# Reading the helical face of a DUF3144 domain

On the helical face of this target, F79 is the residue to notice first: an aromatic ring with M83 close by and the acid E82 beside it. A good partner has to satisfy grease and charge within a few ångströms. The target is a DUF3144 domain-containing protein from Alphaproteobacteria, and the binder is a 69-residue miniprotein with a leading loop and two helices. Structures and outcomes alike are computed: each reported effect rests on how a structure prediction model rates the interface, and nothing has been measured.

Target sequence: MPDDIDNLNRKSRRAAAKTEGALDTMAFLKLADKFIDVANRENRNIKASDVHMAFLFAAARYNAHVAKNVLDVDNHEVFVKEMAEQYKEMLRQHLGDESLEPKQEKPAAKPSKPEDFLAD

Starting binder: QNDFFNLRGNSSDRLRRREMQAAHFLAKLLSIFIRHLARRGGRGHNSAIIAELRRQLIRARRELRDLLQ

Predicted starting complex, target first:
């Protein structure tokens, strides 16, 4: 089946090119970091809890657009439950990440300011 | 510096943990996306998108295996 081998090789080269242009794990991390960079920049002038709420609203809105227009989801409630479960798992895993522990601050300082929840 | 993920412990171990977390969730999310697309038409109008997501899934799973070694 020589023609099948040639077609497979051609298809494999096209797949490799697409994969190199698609998000791998490091590219996915870098994209996520770009969104975090935006949030940190906004946090210079907007308290972190407000940035957090806006981030959550924007994510839900953009992801609903992708579900309807790119992924062709027809059962919205199944998709919502599946995504909520993944978000819960991600949030729990990040909350357990020791690298996210708050920076040490002396309690005698003014501890009530919202920006105290962030790195300097 | 976006330091929520970078400031504690050994930096190479922290990078490996971040990569494992990303590969894990990317694979889970891709699996969900592929199932929804496949329900709608299987081979029809979504086949190119499904093929791309499957290649991405295979890559994410391979990267996760490599990081666990």
């Amino acid at each position: 089946m020589p023609d099948d081998i040639d077609n497979l090789n051609r298809k494999s080269r096209r797949a490799a090119a697409k994969t190199e242009g698609a998000l791998d794990t490091m590219a996915f991390l870098k994209l996520a970091d770009k969104f975090i960079d935006v949030a940190n920049r906004e946090n210079r002038n907007i308290k972190a809890s407000d940035v957090h709420m806006a981030f959550l609203f924007a994510a839900a809105r953009y992801n609903a657009h992708v579900a309807k227009n790119v992924l062709d989801v027809d059962n919205h409630e199944v998709f919502v439950k599946e995504m909520a479960e993944q978000y819960k798992e991600m949030l729990r895993q990040h909350l357990g990440d020791e690298s996210l522990e708050p920076k040490q601050e002396k309690p005698a300082a003014k501890p009530s300011k919202p920006e105290d929840f962030l790195a300097d | 510096q976006n330091d929520f993920f970078n400031l504690r412990g050994n930096s190479s171990d922290r990078l490996r943990r971040r990569e494992m977390q990303a590969a894990h969730f990317l694979a889970k999310l891709l699996s969900i996306f592929i199932r929804h697309l496949a329900r709608r038409g299987g081979r029809g109008h979504n086949s190119a998108i499904i093929a791309e997501l499957r290649r991405q899934l295979i890559r994410a799973r391979r990267e996760l295996r490599d990081l666990l070694q």

## The middle of helix 1

Binder residue L29, midway along helix 1, packs against the target's M83 and Q86. R55, in helix 2, has no steady target contact. If we make L29→R + R55→E, do we lose predicted affinity? Yes, and by a large margin. The model no longer settles on a binding arrangement, so there are no new contacts to read. A likely reason is the charge pushed against M83, though R55→E may contribute. The starting design remains the best so far.

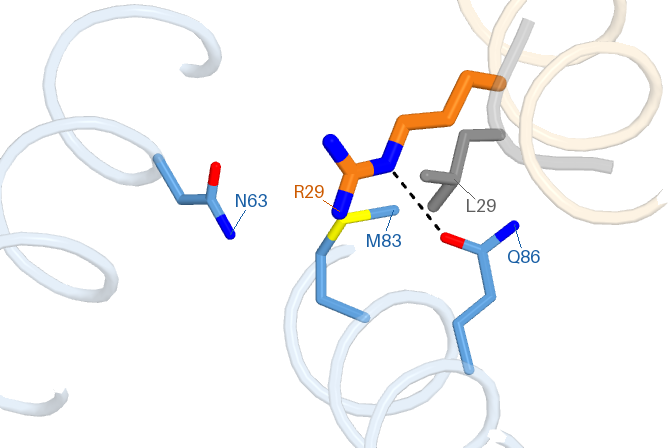
Binder L29→R, with the old side chain in gray, the new one in orange and target residues N63, M83 and Q86 in blue. Only one of the repeated predictions is pictured each time, with dashes for its possible hydrogen bonds; the text follows the consensus of the predictions, so the two can differ.

One turn further on, the binder's I32 nestles among the target's F79, E82, M83 and Q86. L7, in the leading loop, touches nothing steadily. How is predicted binding affected by L7→Y + I32→R? Very negatively. Again the modelled complex has no dependable arrangement. Arginine could in principle suit E82, but its charge probably sits badly against F79 and M83. The step is not carried forward.

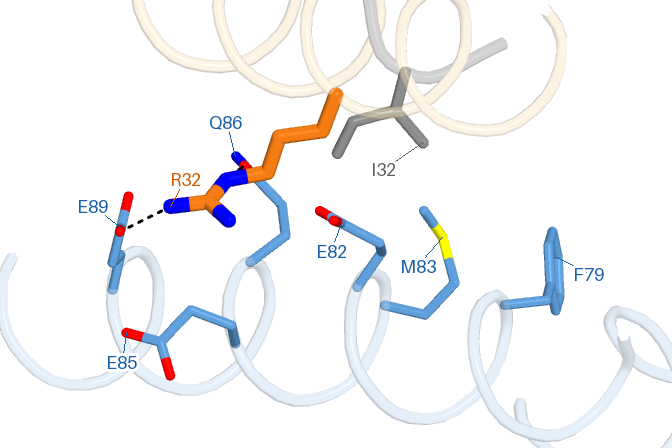
Binder I32→R beside target residues F79, E82, M83 and Q86.

Earlier in helix 1, the binder's small A22 packs on the target's F28 and L29. In helix 2, E52 only grazes the target's K18 and A22, and L53 has no steady contact. Is the A22→N + E52→F + L53→A variant predicted to strengthen or weaken binding? To weaken it, severely. No reliable pose emerges here either. Polar asparagine may be a poor match for F28 and L29, but three substitutions arrive together and the blame can't be divided. The best design so far is unchanged.

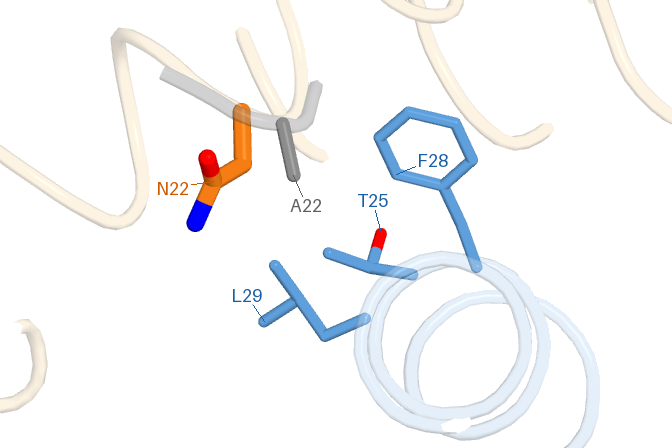
Binder A22→N near target residues T25, F28 and L29.

## The leading loop and the start of helix 1

The binder's F5, in the loop, brushes the target's I36, while L26, in helix 1, packs on F28. How does F5→L + L26→Y fare in the predictions, compared with the best design so far? It fares worse. Yet L5 now packs on L100, and Y26 keeps F28 while adding L23, including a hydrogen bond to its backbone. Elsewhere, I32 loses F79. That loss may matter, but the contacts don't really explain the result. The step is dropped.

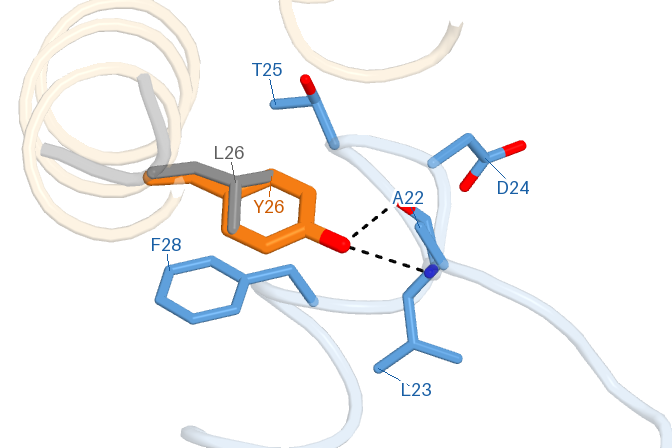
Binder L26→Y among target residues L23, T25 and F28.

F25 lies in helix 1 against the target's E89, M90 and Q93. In the loop, F4 skims L100 and F5 skims I36. If we make F4→H + F5→L + F25→W, do we lose predicted affinity? Yes, it falls. W25 keeps its neighbors, adds Q86 and hydrogen-bonds to Q93, and L5 packs on I36, but H4 touches nothing steadily. The whole pose shifts, and the binder's H24 loses its hydrogen bond to E89. Tryptophan's extra bulk may be what disturbs the fit. The previous best stands.

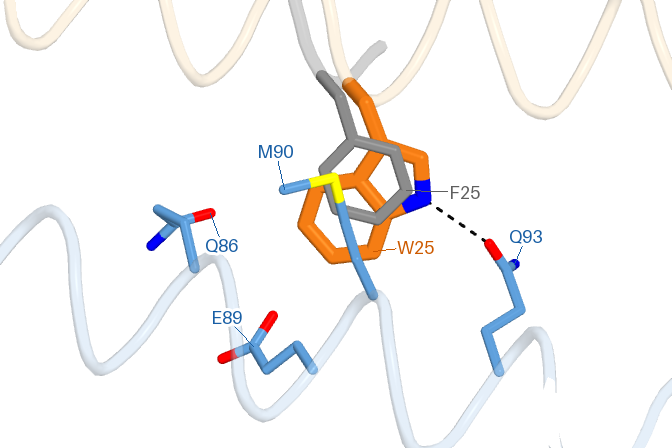
Binder F25→W against target residues Q86, E89, M90 and Q93.

## The charged ends of helix 1

Near the start of helix 1, the binder's R17 forms a salt bridge with the target's D97, and E19 packs on M26. R8, in the loop, has no steady contact. How is predicted binding affected by R8→N + R17→H + E19→Y? It isn't, really. H17 loses D97, while Y19 packs on both T25 and M26. The pose shifts, and Q21 gains a hydrogen bond to Q93. The aromatic packing may offset the lost salt bridge. With no gain, nothing is carried forward.

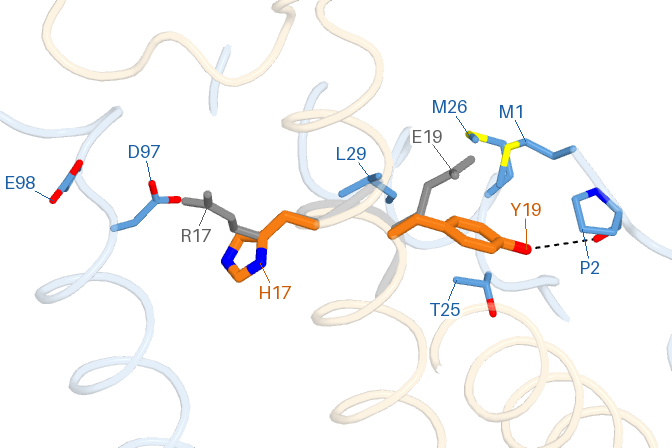
Binder R17→H and E19→Y near target residues T25, M26 and D97.

At the other end of the helix, the binder's R40 packs on and forms salt bridges with the target's D72 and D74. F5 still just grazes I36. Is the F5→M + R40→F variant predicted to strengthen or weaken binding? To weaken it. F40 packs only on D74, M5 finds no steady partner, and in a shifted pose H24 again loses E89. An uncharged ring can't answer two acids, which is the likeliest reason. The best design so far keeps R40.

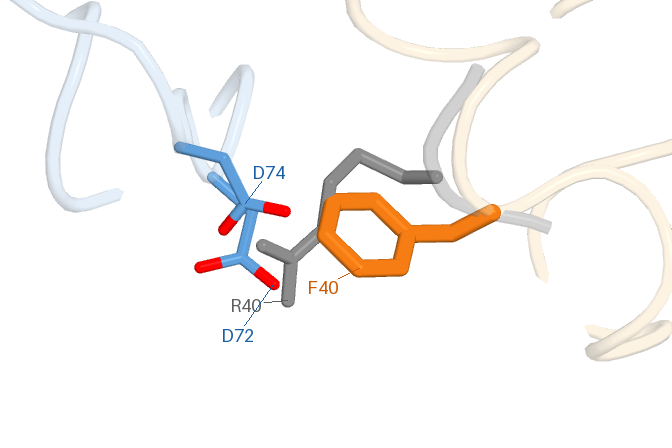
Binder R40→F facing target residues D72 and D74.

## Facing T25

Now back to the binder's E19, packed on the target's M26, and L26, packed on F28. How does E19→R + L26→M fare in the predictions against the best design so far? It fares better. R19 still packs on the target's M26, the binder's new M26 reaches T25 as well as F28, and A22 also picks up T25. Methionine's longer, flexible side chain may help, though the two substitutions can't be separated. Both are carried forward in a new best design.

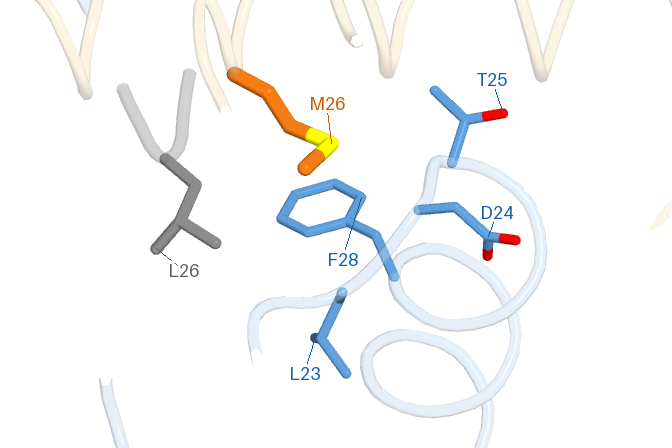
Binder L26→M beside target residues L23, T25 and F28.

## Helix 2 and its neighbors

In this design the binder's L7 packs on the target's L100, and L68, near the end of helix 2, packs on P114 and L118. If we make L7→Q + L68→F, do we lose predicted affinity? No, it is about the same. Neither new residue has a steady target contact, so these greasy contacts seem to contribute little. The best design so far stays as it was.

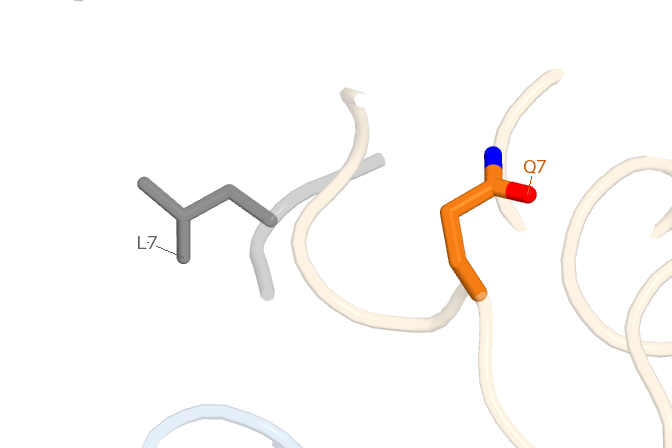
Binder L7→Q, with the old binder laid onto the new pose and no target residue close enough to be drawn.

The binder's F33, in helix 1, packs on the target's L71, F79 and M83. R65, in helix 2, has no steady contact. How is predicted binding affected by F33→Y + R65→A? Hardly at all. Y33 packs only on L71, and H36 loses V78, while R19 gains T25. Keeping an aromatic ring may be enough here, although the thinner contacts alone would suggest a loss. The step isn't adopted.

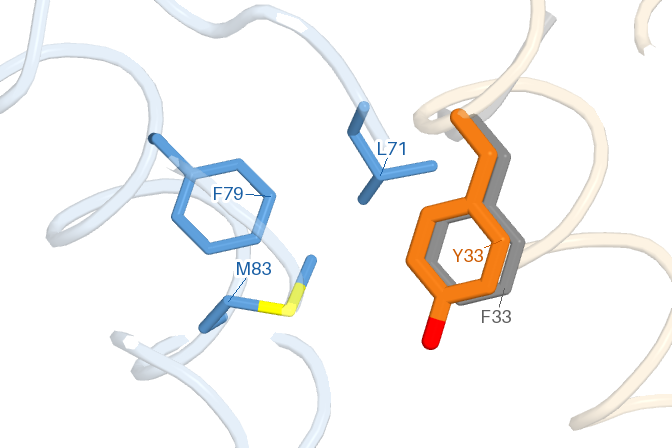
Binder F33→Y near target residues L71, F79 and M83.

The binder's A23, in helix 1, barely reaches the target's T25, and E52, in helix 2, barely reaches A22. Is the A23→Q + E52→K variant predicted to strengthen or weaken binding? To weaken it. Q23 does gain packing and a hydrogen bond with T25, and K52 packs on E20. But the binder's A22, M26 and E63 all stop packing on T25. The larger glutamine may crowd them out. Neither substitution is kept.

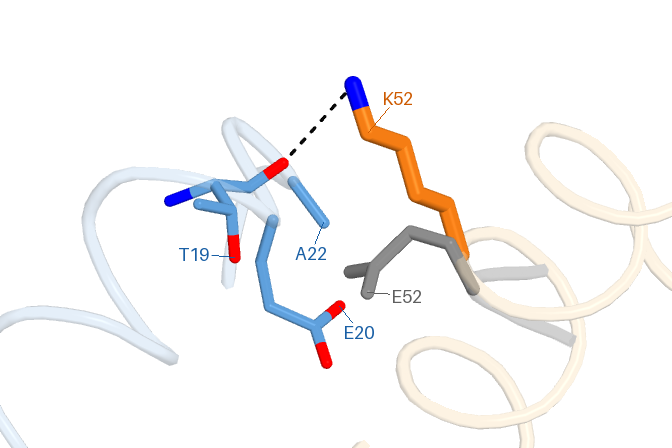
Binder E52→K near target residues T19, E20 and A22.

The binder's R14, early in helix 1, packs on the target's S99. E63, in helix 2, packs on T25 and hydrogen-bonds to it. How does R14→Q + E63→F fare in the predictions beside the best design so far? About equally. Q14 hardly meets S99, while F63 packs on G21, A22 and T25. L7 gains L29 and K30, but R18 loses its salt bridge with D33 and A22 loses T25. Added nonpolar packing may balance the lost polar contacts. The best design so far is unchanged.

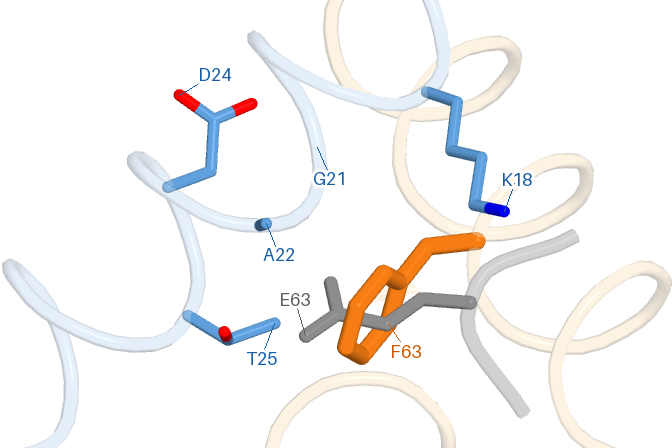
Binder E63→F against target residues G21, A22 and T25.

## Along helix 1 again

The binder's L29 still packs on the target's M83 and Q86, and L7 on L100. If we make L7→T + L29→F, do we lose predicted affinity? No, we gain it. F29 keeps both partners and adds M90, while T7 packs on I36. Q21 also hydrogen-bonds to Q93, and the binder's M26 reaches L23. Phenylalanine is larger than leucine and still nonpolar, which plausibly suits the two methionines. Both substitutions enter the new best design.

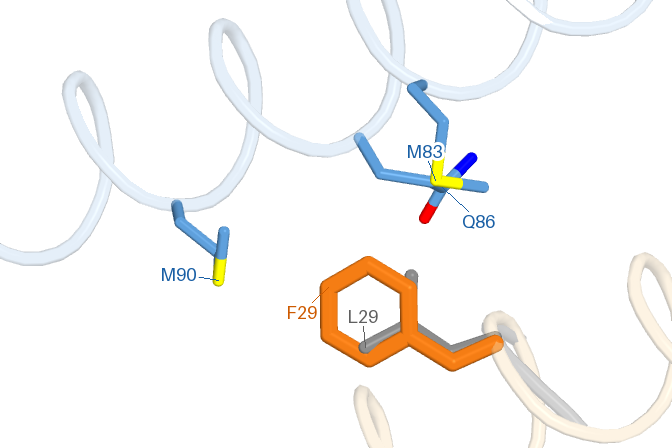
Binder L29→F packed among target residues M83, Q86 and M90.

The binder's R19 now hydrogen-bonds to the target's T25 and packs on T25 and M26. F33 packs on L71, F79 and M83. How is predicted binding affected by R19→Q + F33→A? Negatively. Q19 keeps the hydrogen bond and M26, but A33 retains only L71, and N46 loses a hydrogen bond to D72. Alanine is probably too small to replace the ring, though R19→Q may share the blame. The step is not carried forward.

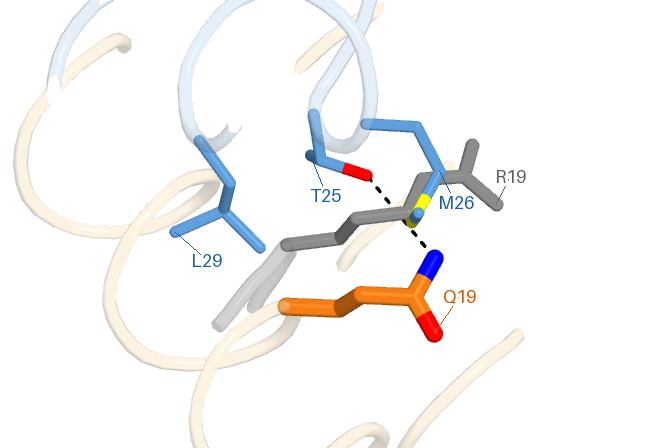
Binder R19→Q near target residues T25, M26 and L29.

In the loop, the backbone of the binder's F5 hydrogen-bonds to the target's N40, and N6 touches nothing steadily. K28, in helix 1, packs on Q86. Is the F5→L + N6→T + K28→R variant predicted to strengthen or weaken binding? To strengthen it. L5 packs on I36, T6 on D33 and I36, and R28 adds a hydrogen bond to Q86 and a salt bridge with E89. N2 gains N40, F4 gains L100, and T7 trades I36 for L29, though R18 loses its salt bridge with D33. Better-matched charge at E89 may help, but no single substitution can claim the gain. All three are carried forward.

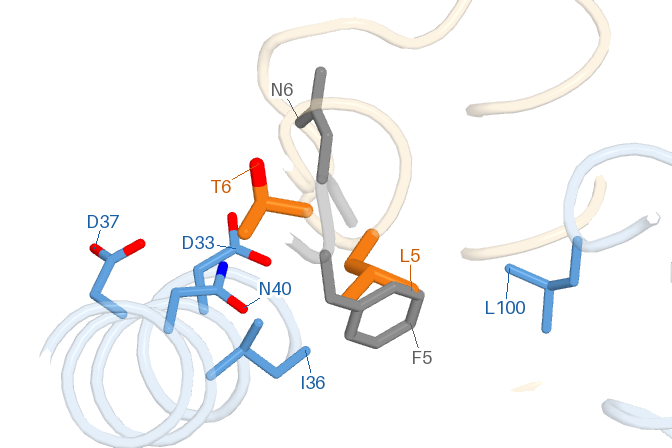
Binder F5→L and N6→T, with the old binder laid onto the new pose, near target residues D33, I36, N40 and L100.

The binder's F25 packs on the target's E89, M90 and Q93, while H45, in the loop between the helices, only brushes D72. How does F25→H + H45→R fare in the predictions against the best design so far? About equally. H25 keeps E89 and M90 and hydrogen-bonds to Q93, while R45 has no steady contact. Q21 now packs on Q93 instead of hydrogen-bonding to it. Histidine is also an aromatic ring, which may be why little changes. F25 and H45 stay.

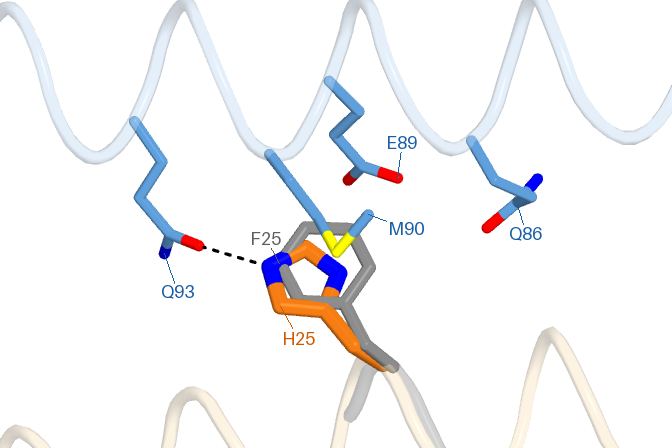
Binder F25→H beside target residues E89, M90 and Q93.

## The overall best design

The best design overall carries F5→L, N6→T, L7→T, E19→R, L26→M, K28→R and L29→F, and is predicted to bind far better than the start.

Final binder: QNDFLTTRGNSSDRLRRRRMQAAHFMARFLSIFIRHLARRGGRGHNSAIIAELRRQLIRARRELRDLLQ

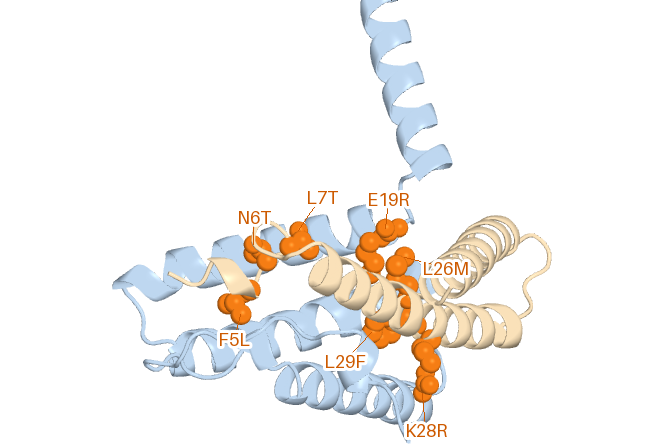
The whole final complex, with the target in pale blue, the binder in pale orange and the side chains that differ from the start as orange spheres.

## What this target wants from a binder

The predictions favor a helix with a nonpolar stripe and charged flanks. Binder positions 29, 32 and 33 carry the stripe against the target's L71, F79, M83 and M90. Phenylalanine looks good at 29, isoleucine serves at 32, and 33 seems to want an aromatic ring. Arginine at 29 or 32 is best avoided, though each was modelled with a second substitution.

Around the target's T25, the predictions favor a small residue at 22 and 23 and methionine at 26. Arginine at 19 belongs to the best design, but tyrosine there also held up in the starting background. At 25, phenylalanine or histidine seems to serve, while tryptophan came with a loss in a combined step.

For charge, arginine at 40 answers D72 and D74, and arginine at 28 can pair with E89. A nonpolar ring at 40 is a poor bet. The salt bridge from 17 to D97 looks more dispensable.

In the loop, leucine at 5 with threonines at 6 and 7 accompanies the best prediction, near D33, I36 and L29. That lesson is softer: leucine at 5 also appeared in weaker combinations, and the loop was never tested alone.